# Side-chain recognition between a nanobody and an RNA 2',3'-cyclic phosphodiesterase

The target, an RNA 2',3'-cyclic phosphodiesterase from the Bacteroidota/Chlorobiota group: MASVRTFIAFDTPEAIRQSIMAFQSELRKSGADVRWESPDKFHVTIKFLGNVDESRLPGLTRQIQSACENHRSFEIWYRGAGGFPDLKHPRVIWLGCENEDGTLARIKSSLDALLLPDGFEIEERPFRPHITLGRIRSPKGLHHLTPKLENLTFEPQMGTIREVLVVKSVLRPQGAAYTVLSSIQLQS

The starting binder, a nanobody: QVQLVESGGGLVQPGGSLRLSCAASGFTLSDFYVNWYRQVPGQGLEWVTSIGVYGTARYADSVKGRFTVSRDNPKSTVSLQMNSLKPEDTGVYYCMAESQEDPLYDHWGQGTQVTVSS

Predicted structure:
């Protein structure tokens, strides 16, 4: 029985993707030992499901659709940059995302509530939507990267999100490969 | 400094039991999903079970009812109790910890061999 690593996300509008690419390019000049994310993979994860039996995917996808389809398209501000868990010892370098009218939080809550009976836990930590720019491989060169994160400015940009994606992640020697399994259109 | 180490593998007869352990050092396992995978010779990795941050377990159909995963957050360990073992369960068992925020594997163990043979 095959399993599929699955997550729920939204993609990055093209103009925003180009701006993030330019910002990431400046960060790469630090020379830090970072596995920088490919710009075609820039996304915001709403909920990670982990490994799911392939036989359950059609039913699960229908549940995800029902949780999302009655929510409206929403605006995202792309602004701010930082690291998880913090800038002293980061593992992930990120660009921040913020939805001011609460729609994204409501979508997250709907997914959490609908999927809980199927064993998908709700996280206690605050939902922190972000785009992963890179993943730290070692502390080598980190002292050059941290000042750039603190001093460089990403000009805030707003995009409109009209769909939510169900995405398959397959581990490859050269990094994860993502495949969209389903796209759920949000209301106008 | 960051490590996951599996233990408890070995040779067992069909119908027997083994208890695998996955111990973390250098980080807090309590904030991670923990997965067990197994590698059968000549095949890729097969997902066996996952345990969430609050202890909610999910199982592959092939092991449901026979395997039980649990976590002991104070000890930074996850255990896999394997009962009613079959020859098909033979393989190298790996634990893997991953963050919910970034769905890439963060830490893998070295693996422990389980052999079910009469």
């Amino acid at each position: 029985m095959a399993s599929v690593r699955t997550f729920i996300a939204f993609d990055t509008p093209e103009a925003i993707r180009q701006s993030i690419m330019a910002f990431q390019s400046e960060l790469r000049k630090s020379g830090a030992d970072v596995r920088w994310e490919s710009p075609d993979k820039f996304h915001v994860t709403i909920k990670f499901l982990g490994n799911v039996d392939e036989s359950r995917l059609p039913g699960l996808t229908r549940q995800i659709q029902s949780a999302c389809e009655n929510h409206r398209s929403f605006e995202i501000w792309y602004r701010g940059a930082g690291g998880f868990p913090d800038l002293k010892h980061p593992r992930v370098i990120w660009l921040g995302c913020e939805n001011e009218d609460g729609t994204l939080a409501r979508i997250k809550s709907s997914l959490d509530a609908l999927l809980l009976p199927d064993g998908f836990e709700i996280e206690e930590r605050p939902f922190r939507p972000h785009i992963t720019l890179g993943r730290i491989r070692s502390p080598k060169g980190l002292h050059h990267l941290t000042p750039k994160l603190e001093n460089l400015t990403f000009e805030p940009q707003m995009g409109t999100i009209r769909e939510v994606l169900v995405v398959k992640s397959v581990l490859r020697p050269q990094g994860a490969a993502y495949t969209v399994l389903s796209s759920i259109q949000l209301q106008s | 400094q960051v490590q996951l180490v599996e233990s408890g593998g070995g040779l067992v007869q069909p119908g027997g039991s083994l208890r695998l352990s996955c111990a973390a050092s250098g980080f807090t396992l309590s904030d991670f999903y923990v997965n067990w995978y197994r590698q059968v010779p000549g095949q890729g990795l097969e997902w066996v079970t996952s345990i969430g941050v609050y202890g909610t377990a999910r199982y592959a159909d092939s092991v449901k009812g026979r395997f039980t995963v649990s976590r002991d957050n104070p000890k930074s360990t996850v255990s896999l109790q394997m009962n009613s073992l079959k020859p098909e369960d033979t393989g190298v068992y790996y634990c893997m910890a991953e963050s919910q925020e970034d769905p890439l594997y963060d830490h893998w163990g070295q693996g422990t061999q389980v052999t079910v043979s009469s």

The site combines strands and loops. The nanobody's CDR3 lies against strands bearing the target's R5, F48, V92 and R135, while CDR2 follows an acidic target loop from G119 to E124. The framework reaches the target's S3, N51 and L171.

Residues are numbered sequentially along each chain, without an antibody numbering scheme. Every structure and outcome here is a computed prediction, not an experimental result. Each mutant is made from the best design so far, the incumbent, and compared with it.

## G52R

The G52R mutant is predicted to bind on par with the starting design, which remains the incumbent. In CDR2, glycine only grazes the target's E121, whereas arginine forms a salt bridge with it. The pose shifts, however: the binder's V53 and Y54 lose their backbone hydrogen bonds to E121, and its Y33 leaves the target's F48. These losses plausibly cancel the gain.

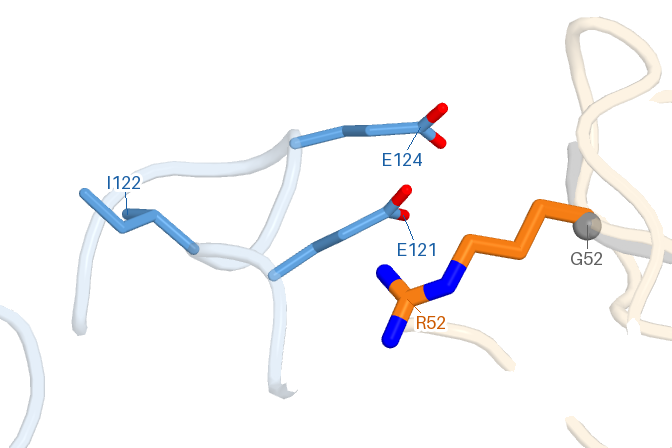
G52R near the target's E121, I122 and E124, with the old binder laid onto the new pose, the old side chain gray, the new one orange and target residues blue. Only one of the repeated predictions is pictured each time, with dashes for its possible hydrogen bonds; a bond that most other predictions lack is treated as absent in the text.

## Q100P and P103I

Q100P with P103I gives a far better predicted binder, and the new incumbent. In CDR3, Q100 only brushes the target, while proline rests against the target's F48. Isoleucine at 103 keeps the contact with F48 and the backbone hydrogen bond to the target's R5, and also reaches its F7 and Y178. The binder's Y54 gains contact with the target's E123. Fuller nonpolar coverage of the aromatic patch is a likely explanation, though neither replacement can be credited alone.

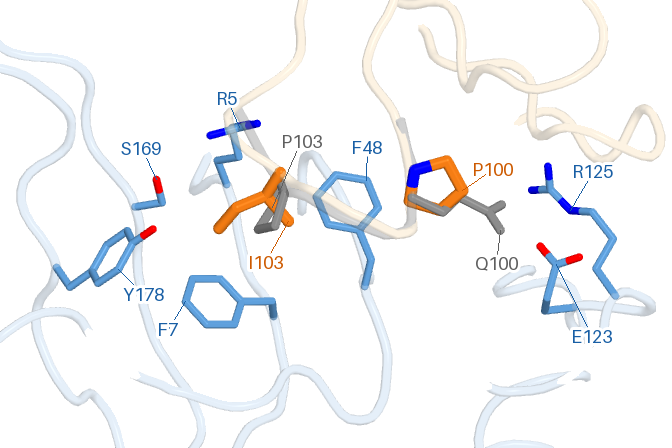
Q100P and P103I with the target's R5, F7, F48 and Y178.

## E98V

In the model, the E98V mutant engages the target far less strongly than the incumbent and is discarded. This CDR3 glutamate lies against the target's F48 and forms a salt bridge with its R5. Valine keeps only the nonpolar contact. The binder's D106 now pairs with R5, but an acid there is apparently a poor substitute.

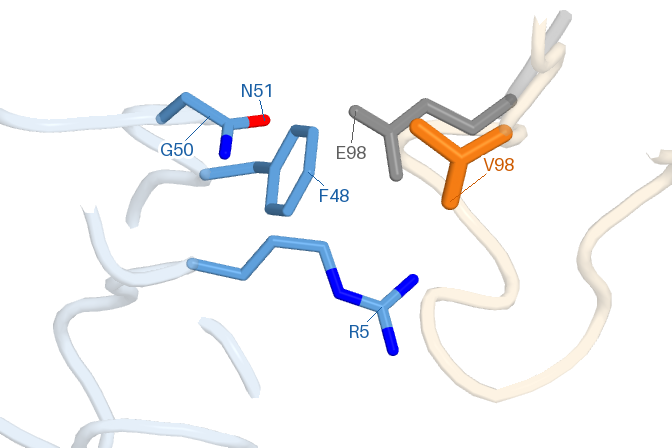
E98V beside the target's R5 and F48.

## Y54H

The Y54H mutant is expected to bind more weakly than the incumbent and is set aside. The CDR2 tyrosine lies along the target's E121, E123 and E124, hydrogen bonding to E123 and to the backbone of E124. Histidine loses both bonds and its packing against E123, bonding instead to the backbone of the target's I122. The shorter side chain seems to fit this loop less well.

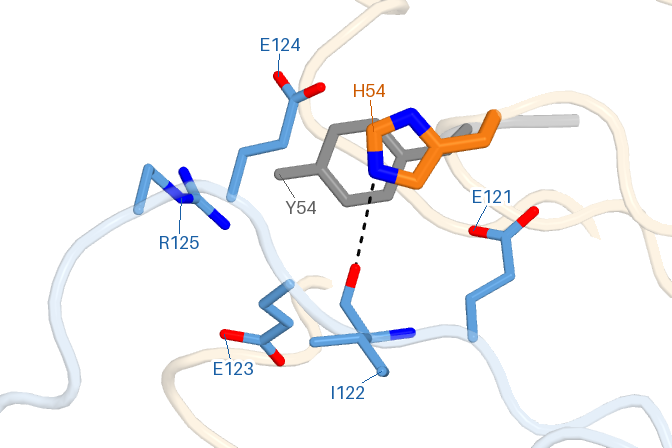
Y54H along the target's E121 to R125.

## L104E

L104E yields a better predicted binder and is carried forward. The CDR3 leucine touches the target's R135 and A176. Glutamate retains those contacts, adds salt bridges to the target's R35, K41 and R135, and hydrogen bonds to its Y178 and the backbone of A176. These basic and polar partners appear to outweigh repulsion from the target's nearby E37.

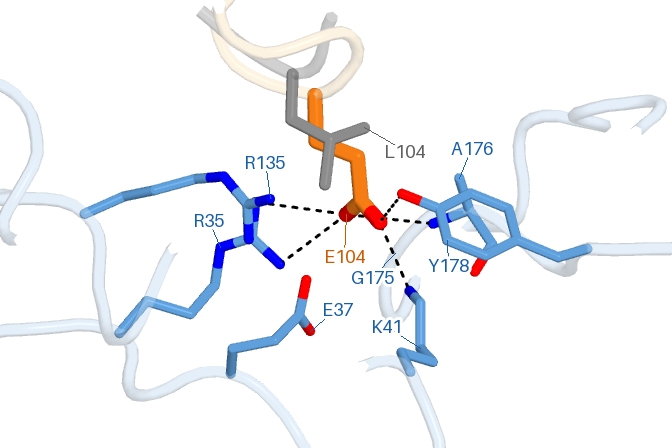
L104E among the target's R35, E37, K41, R135, A176 and Y178.

## Y54F

The Y54F mutant is modelled as engaging the target far less strongly than the incumbent, so tyrosine stays. Phenylalanine preserves the packing along the target's E121, E123 and E124. Lacking the hydroxyl, it loses the hydrogen bonds to E123 and the backbone of E124. The ring alone seems insufficient on this polar loop.

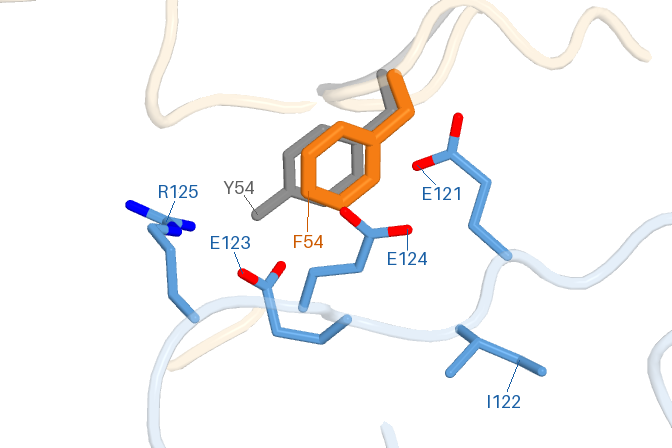
Y54F against the target's E121, E123 and E124.

## Y54E

The Y54E mutant is expected to bind on par with the incumbent and is not adopted. Glutamate gives up the hydrogen bond to the target's E123 and brings like charge near E124, yet it keeps the packing and the bond to the E124 backbone. The binder's Y33, V53 and P100 also gain contact with this loop. Tyrosine and glutamate both bond to the E124 backbone, while histidine and phenylalanine do not, suggesting that this bond matters more than aromaticity.

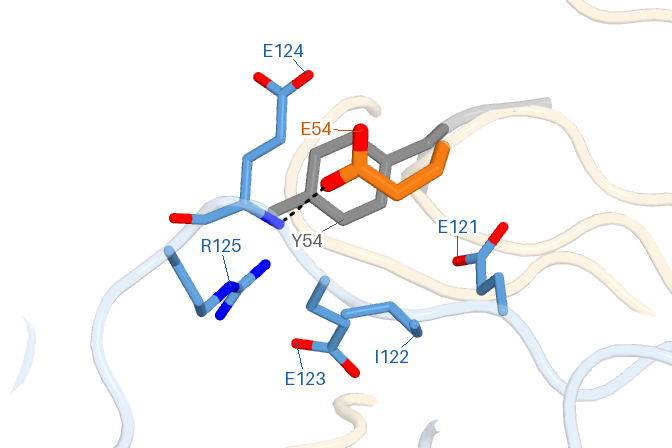
Y54E beside the target's E121, E123 and E124.

## M96I

M96I makes a worse predicted binder and is dropped. At the base of CDR3, methionine only skims the target's R5, and isoleucine has no lasting target contact. So small a change does not explain the result. The branched side chain might alter how the loop is supported.

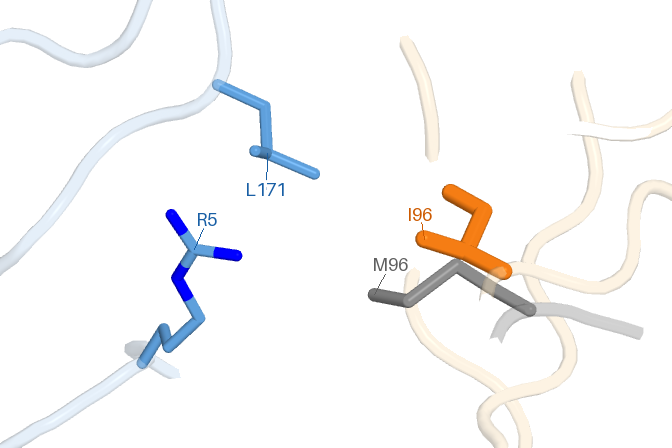
M96I near the target's R5 and L171.

## E98D

The E98D mutant is predicted to engage the target less strongly than the incumbent, so glutamate stays. Aspartate still pairs with the target's R5 and touches its F48, so the contacts alone do not account for the loss. One methylene shorter, it may meet them with poorer geometry. Together with the larger loss for valine, this suggests that both charge and reach matter.

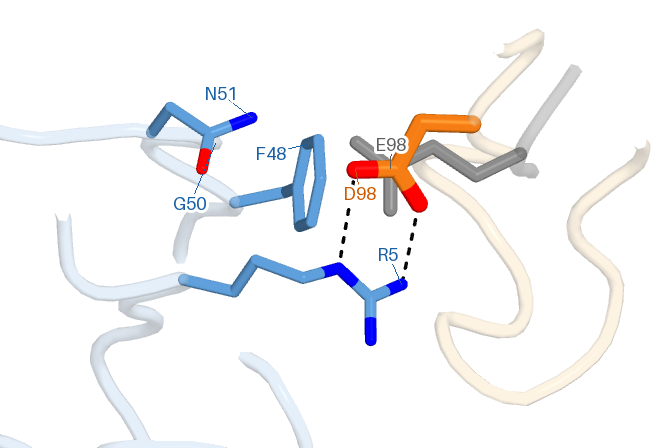
E98D next to the target's R5 and F48.

## N35I and D102Y

The mutant carrying N35I and D102Y is expected to bind more weakly than the incumbent and is not kept. In CDR1, isoleucine cannot make the hydrogen bond from N35 to the target's N51. In CDR3, tyrosine trades the salt bridge between D102 and the target's R135 for a backbone hydrogen bond, and lies against the target's F84, R91 and V92. The added packing may not repay the lost polar contacts, but either replacement could be responsible.

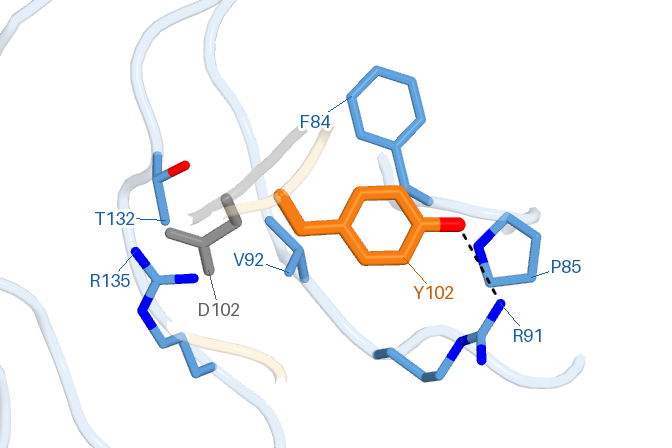
D102Y among the target's F84, R91, V92 and R135.

## D106N

D106N gives a better predicted binder and becomes the incumbent. The CDR3 aspartate forms a salt bridge with the target's R5, whereas asparagine makes no persistent contact. Elsewhere, the binder's Y37 gains a hydrogen bond to R5, and its F32 and E101 settle against the target's R91 and F84, respectively. Other contacts lapse, including that of the binder's P100 with the target's F48.

These exchanges offer no clear explanation. One possibility is that R5, already paired with the binder's E98, is better served by a neutral partner than by another acid.

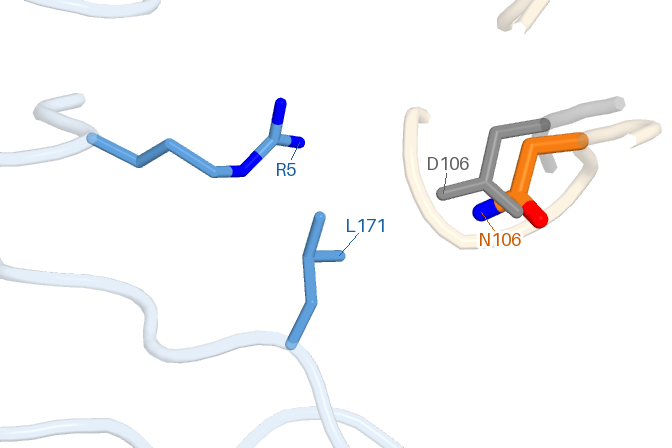
D106N near the target's R5 and L171.

## E101F and D102E

With E101F and D102E, the modelled binder engages the target about as strongly as the incumbent, which stands. Phenylalanine at 101 gives up packing against the target's F84, a salt bridge to its R125 and a backbone hydrogen bond to its H130. Glutamate at 102 moves that position's salt bridge from the target's R135 to R91. The binder's D31 takes up R125, which may compensate, although the individual effects cannot be separated.

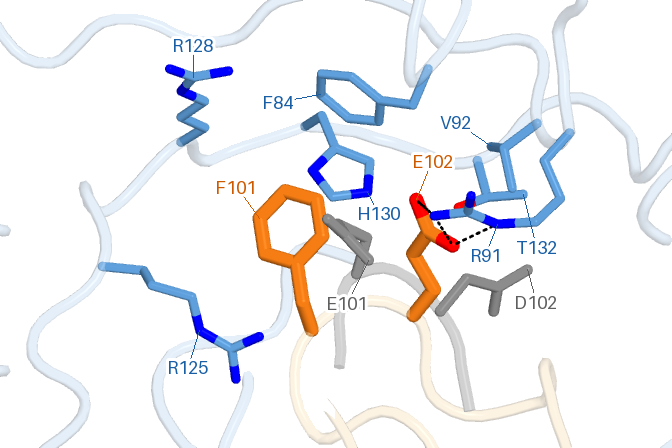
E101F and D102E with the target's F84, R91, V92, R125 and H130.

## Y105D

The Y105D mutant is expected to match the incumbent in binding and is not adopted. The CDR3 tyrosine rests against the target's R91, V92 and R135. Aspartate loses R135 but keeps the others and forms a salt bridge with R91, while the binder's F32 loses contact with that arginine. This basic surface seems to accept either an aromatic ring or an acid.

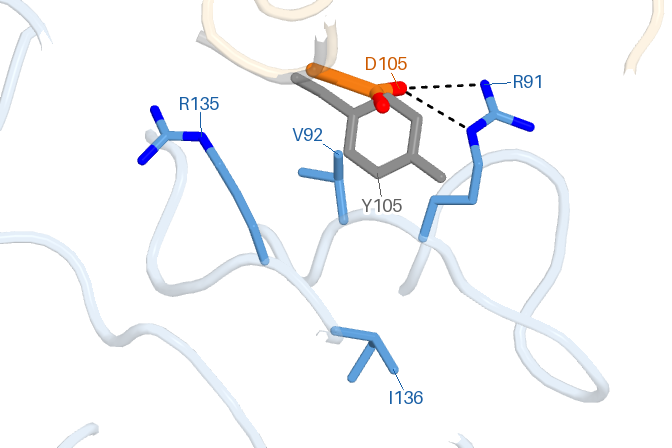
Y105D beside the target's R91, V92 and R135.

## T56I and S99L

T56I with S99L makes a worse predicted binder, and both are left behind. In CDR2, isoleucine preserves the packing against the target's G119 and E121 and the backbone hydrogen bond to E121, but loses the bond from the threonine hydroxyl. In CDR3, S99 has no regular target contact, and leucine only grazes the target's R91 and V92. The missing hydroxyl is a plausible cause, but the pair does not isolate it.

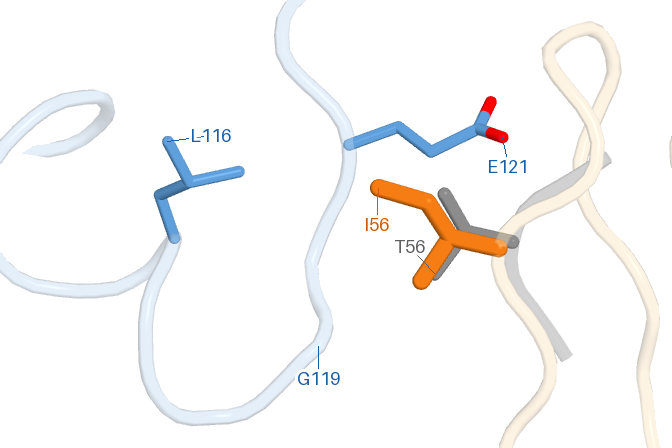
T56I beside the target's G119 and E121.

## E98R and I103L

The mutant with E98R and I103L is predicted to engage the target far less strongly than the incumbent and is discarded. Both original CDR3 residues touch the target's F48, and E98 also pairs with its R5. The mutant yields no reliable pose, so its contacts cannot be read. Repulsion between the new arginine and R5 would fit the other results at 98, though leucine may contribute.

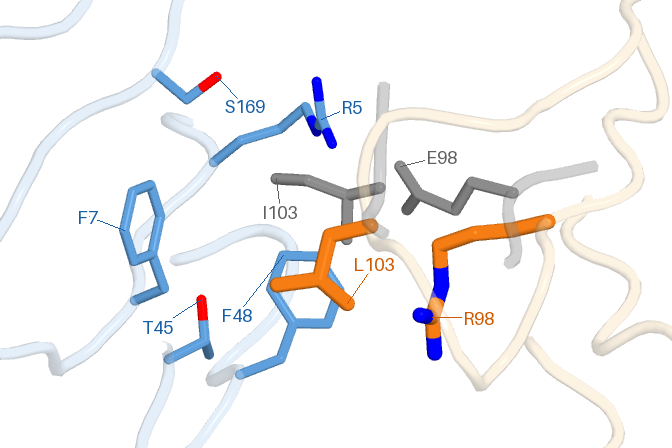
E98R and I103L with the target's R5, F7 and F48.

## V53P

The V53P mutant is expected to bind on par with the incumbent, and valine stays. This CDR2 valine hydrogen bonds through its backbone to the target's E121. Proline has no amide hydrogen to donate and makes only glancing contact. The bond appears dispensable, perhaps because the binder's Y54 and T56 still hold E121.

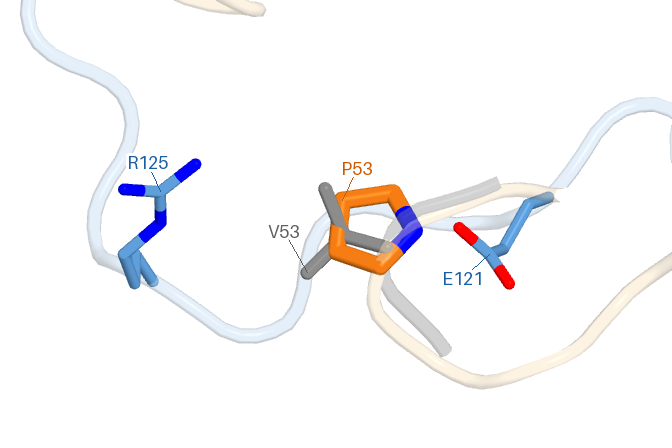
V53P near the target's E121 and R125.

## F32Y

F32Y brings no appreciable change in predicted binding and is not adopted. The CDR1 phenylalanine lies against the target's R91, which tyrosine scarcely reaches. The binder's Y37 also loses its hydrogen bond to the target's R5. Neither contact seems decisive here.

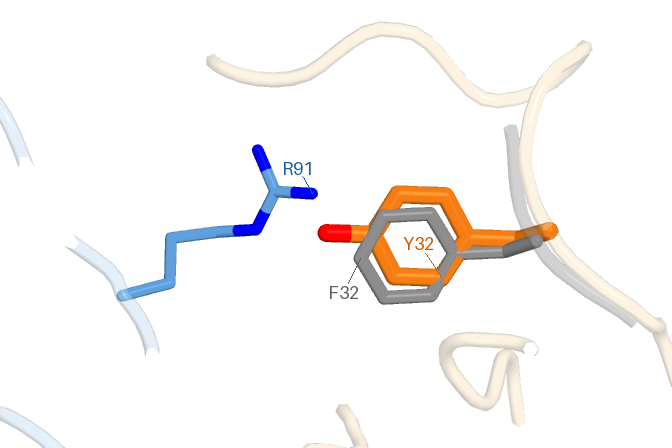
F32Y beside the target's R91.

## The resulting design and what the target favors

The best design carries Q100P, P103I, L104E and D106N. It is predicted to bind far better than the starting nanobody, with a confidently modelled interface.

Its sequence is: QVQLVESGGGLVQPGGSLRLSCAASGFTLSDFYVNWYRQVPGQGLEWVTSIGVYGTARYADSVKGRFTVSRDNPKSTVSLQMNSLKPEDTGVYYCMAESPEDIEYNHWGQGTQVTVSS

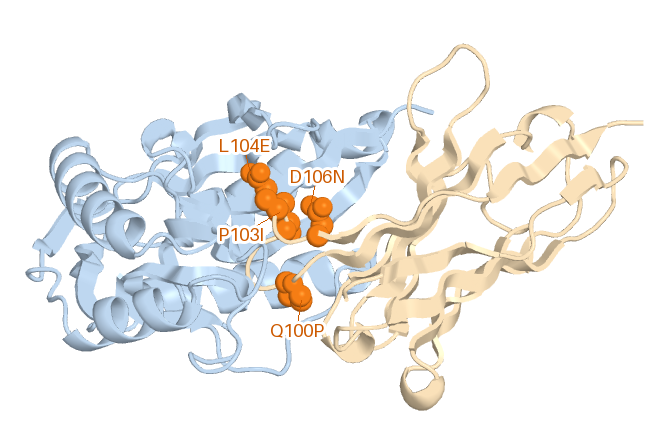
The final complex, with the target pale blue, the binder pale orange and the side chains that differ from the start as orange spheres.

In CDR3, the predictions favor precisely placed acids. Binder position 98 needs glutamate facing the target's R5, and shortening it or removing its charge is unfavorable. Position 104 prefers glutamate to leucine beside the target's R35 and K41, whereas 106 does better with neutral asparagine than with aspartate. Proline at 100 and isoleucine at 103 are favored as a pair near the target's F48, although only I103 retains that contact in the final model. Methionine is preferred to isoleucine at 96.

In CDR2, the predictions favor a side chain at 54 that can hydrogen bond to the backbone of the target's E124. Tyrosine or glutamate serves, while histidine and especially phenylalanine are best avoided. Keeping the binder's N35, T56 and an acid at 102 is prudent, though the evidence comes only from paired replacements.

Binder positions 32, 52, 53 and 105 tolerate the replacements tried, without predicted benefit. Against this target, a new salt bridge does not by itself make a better design, and the models favor judging each one together with the contacts it displaces.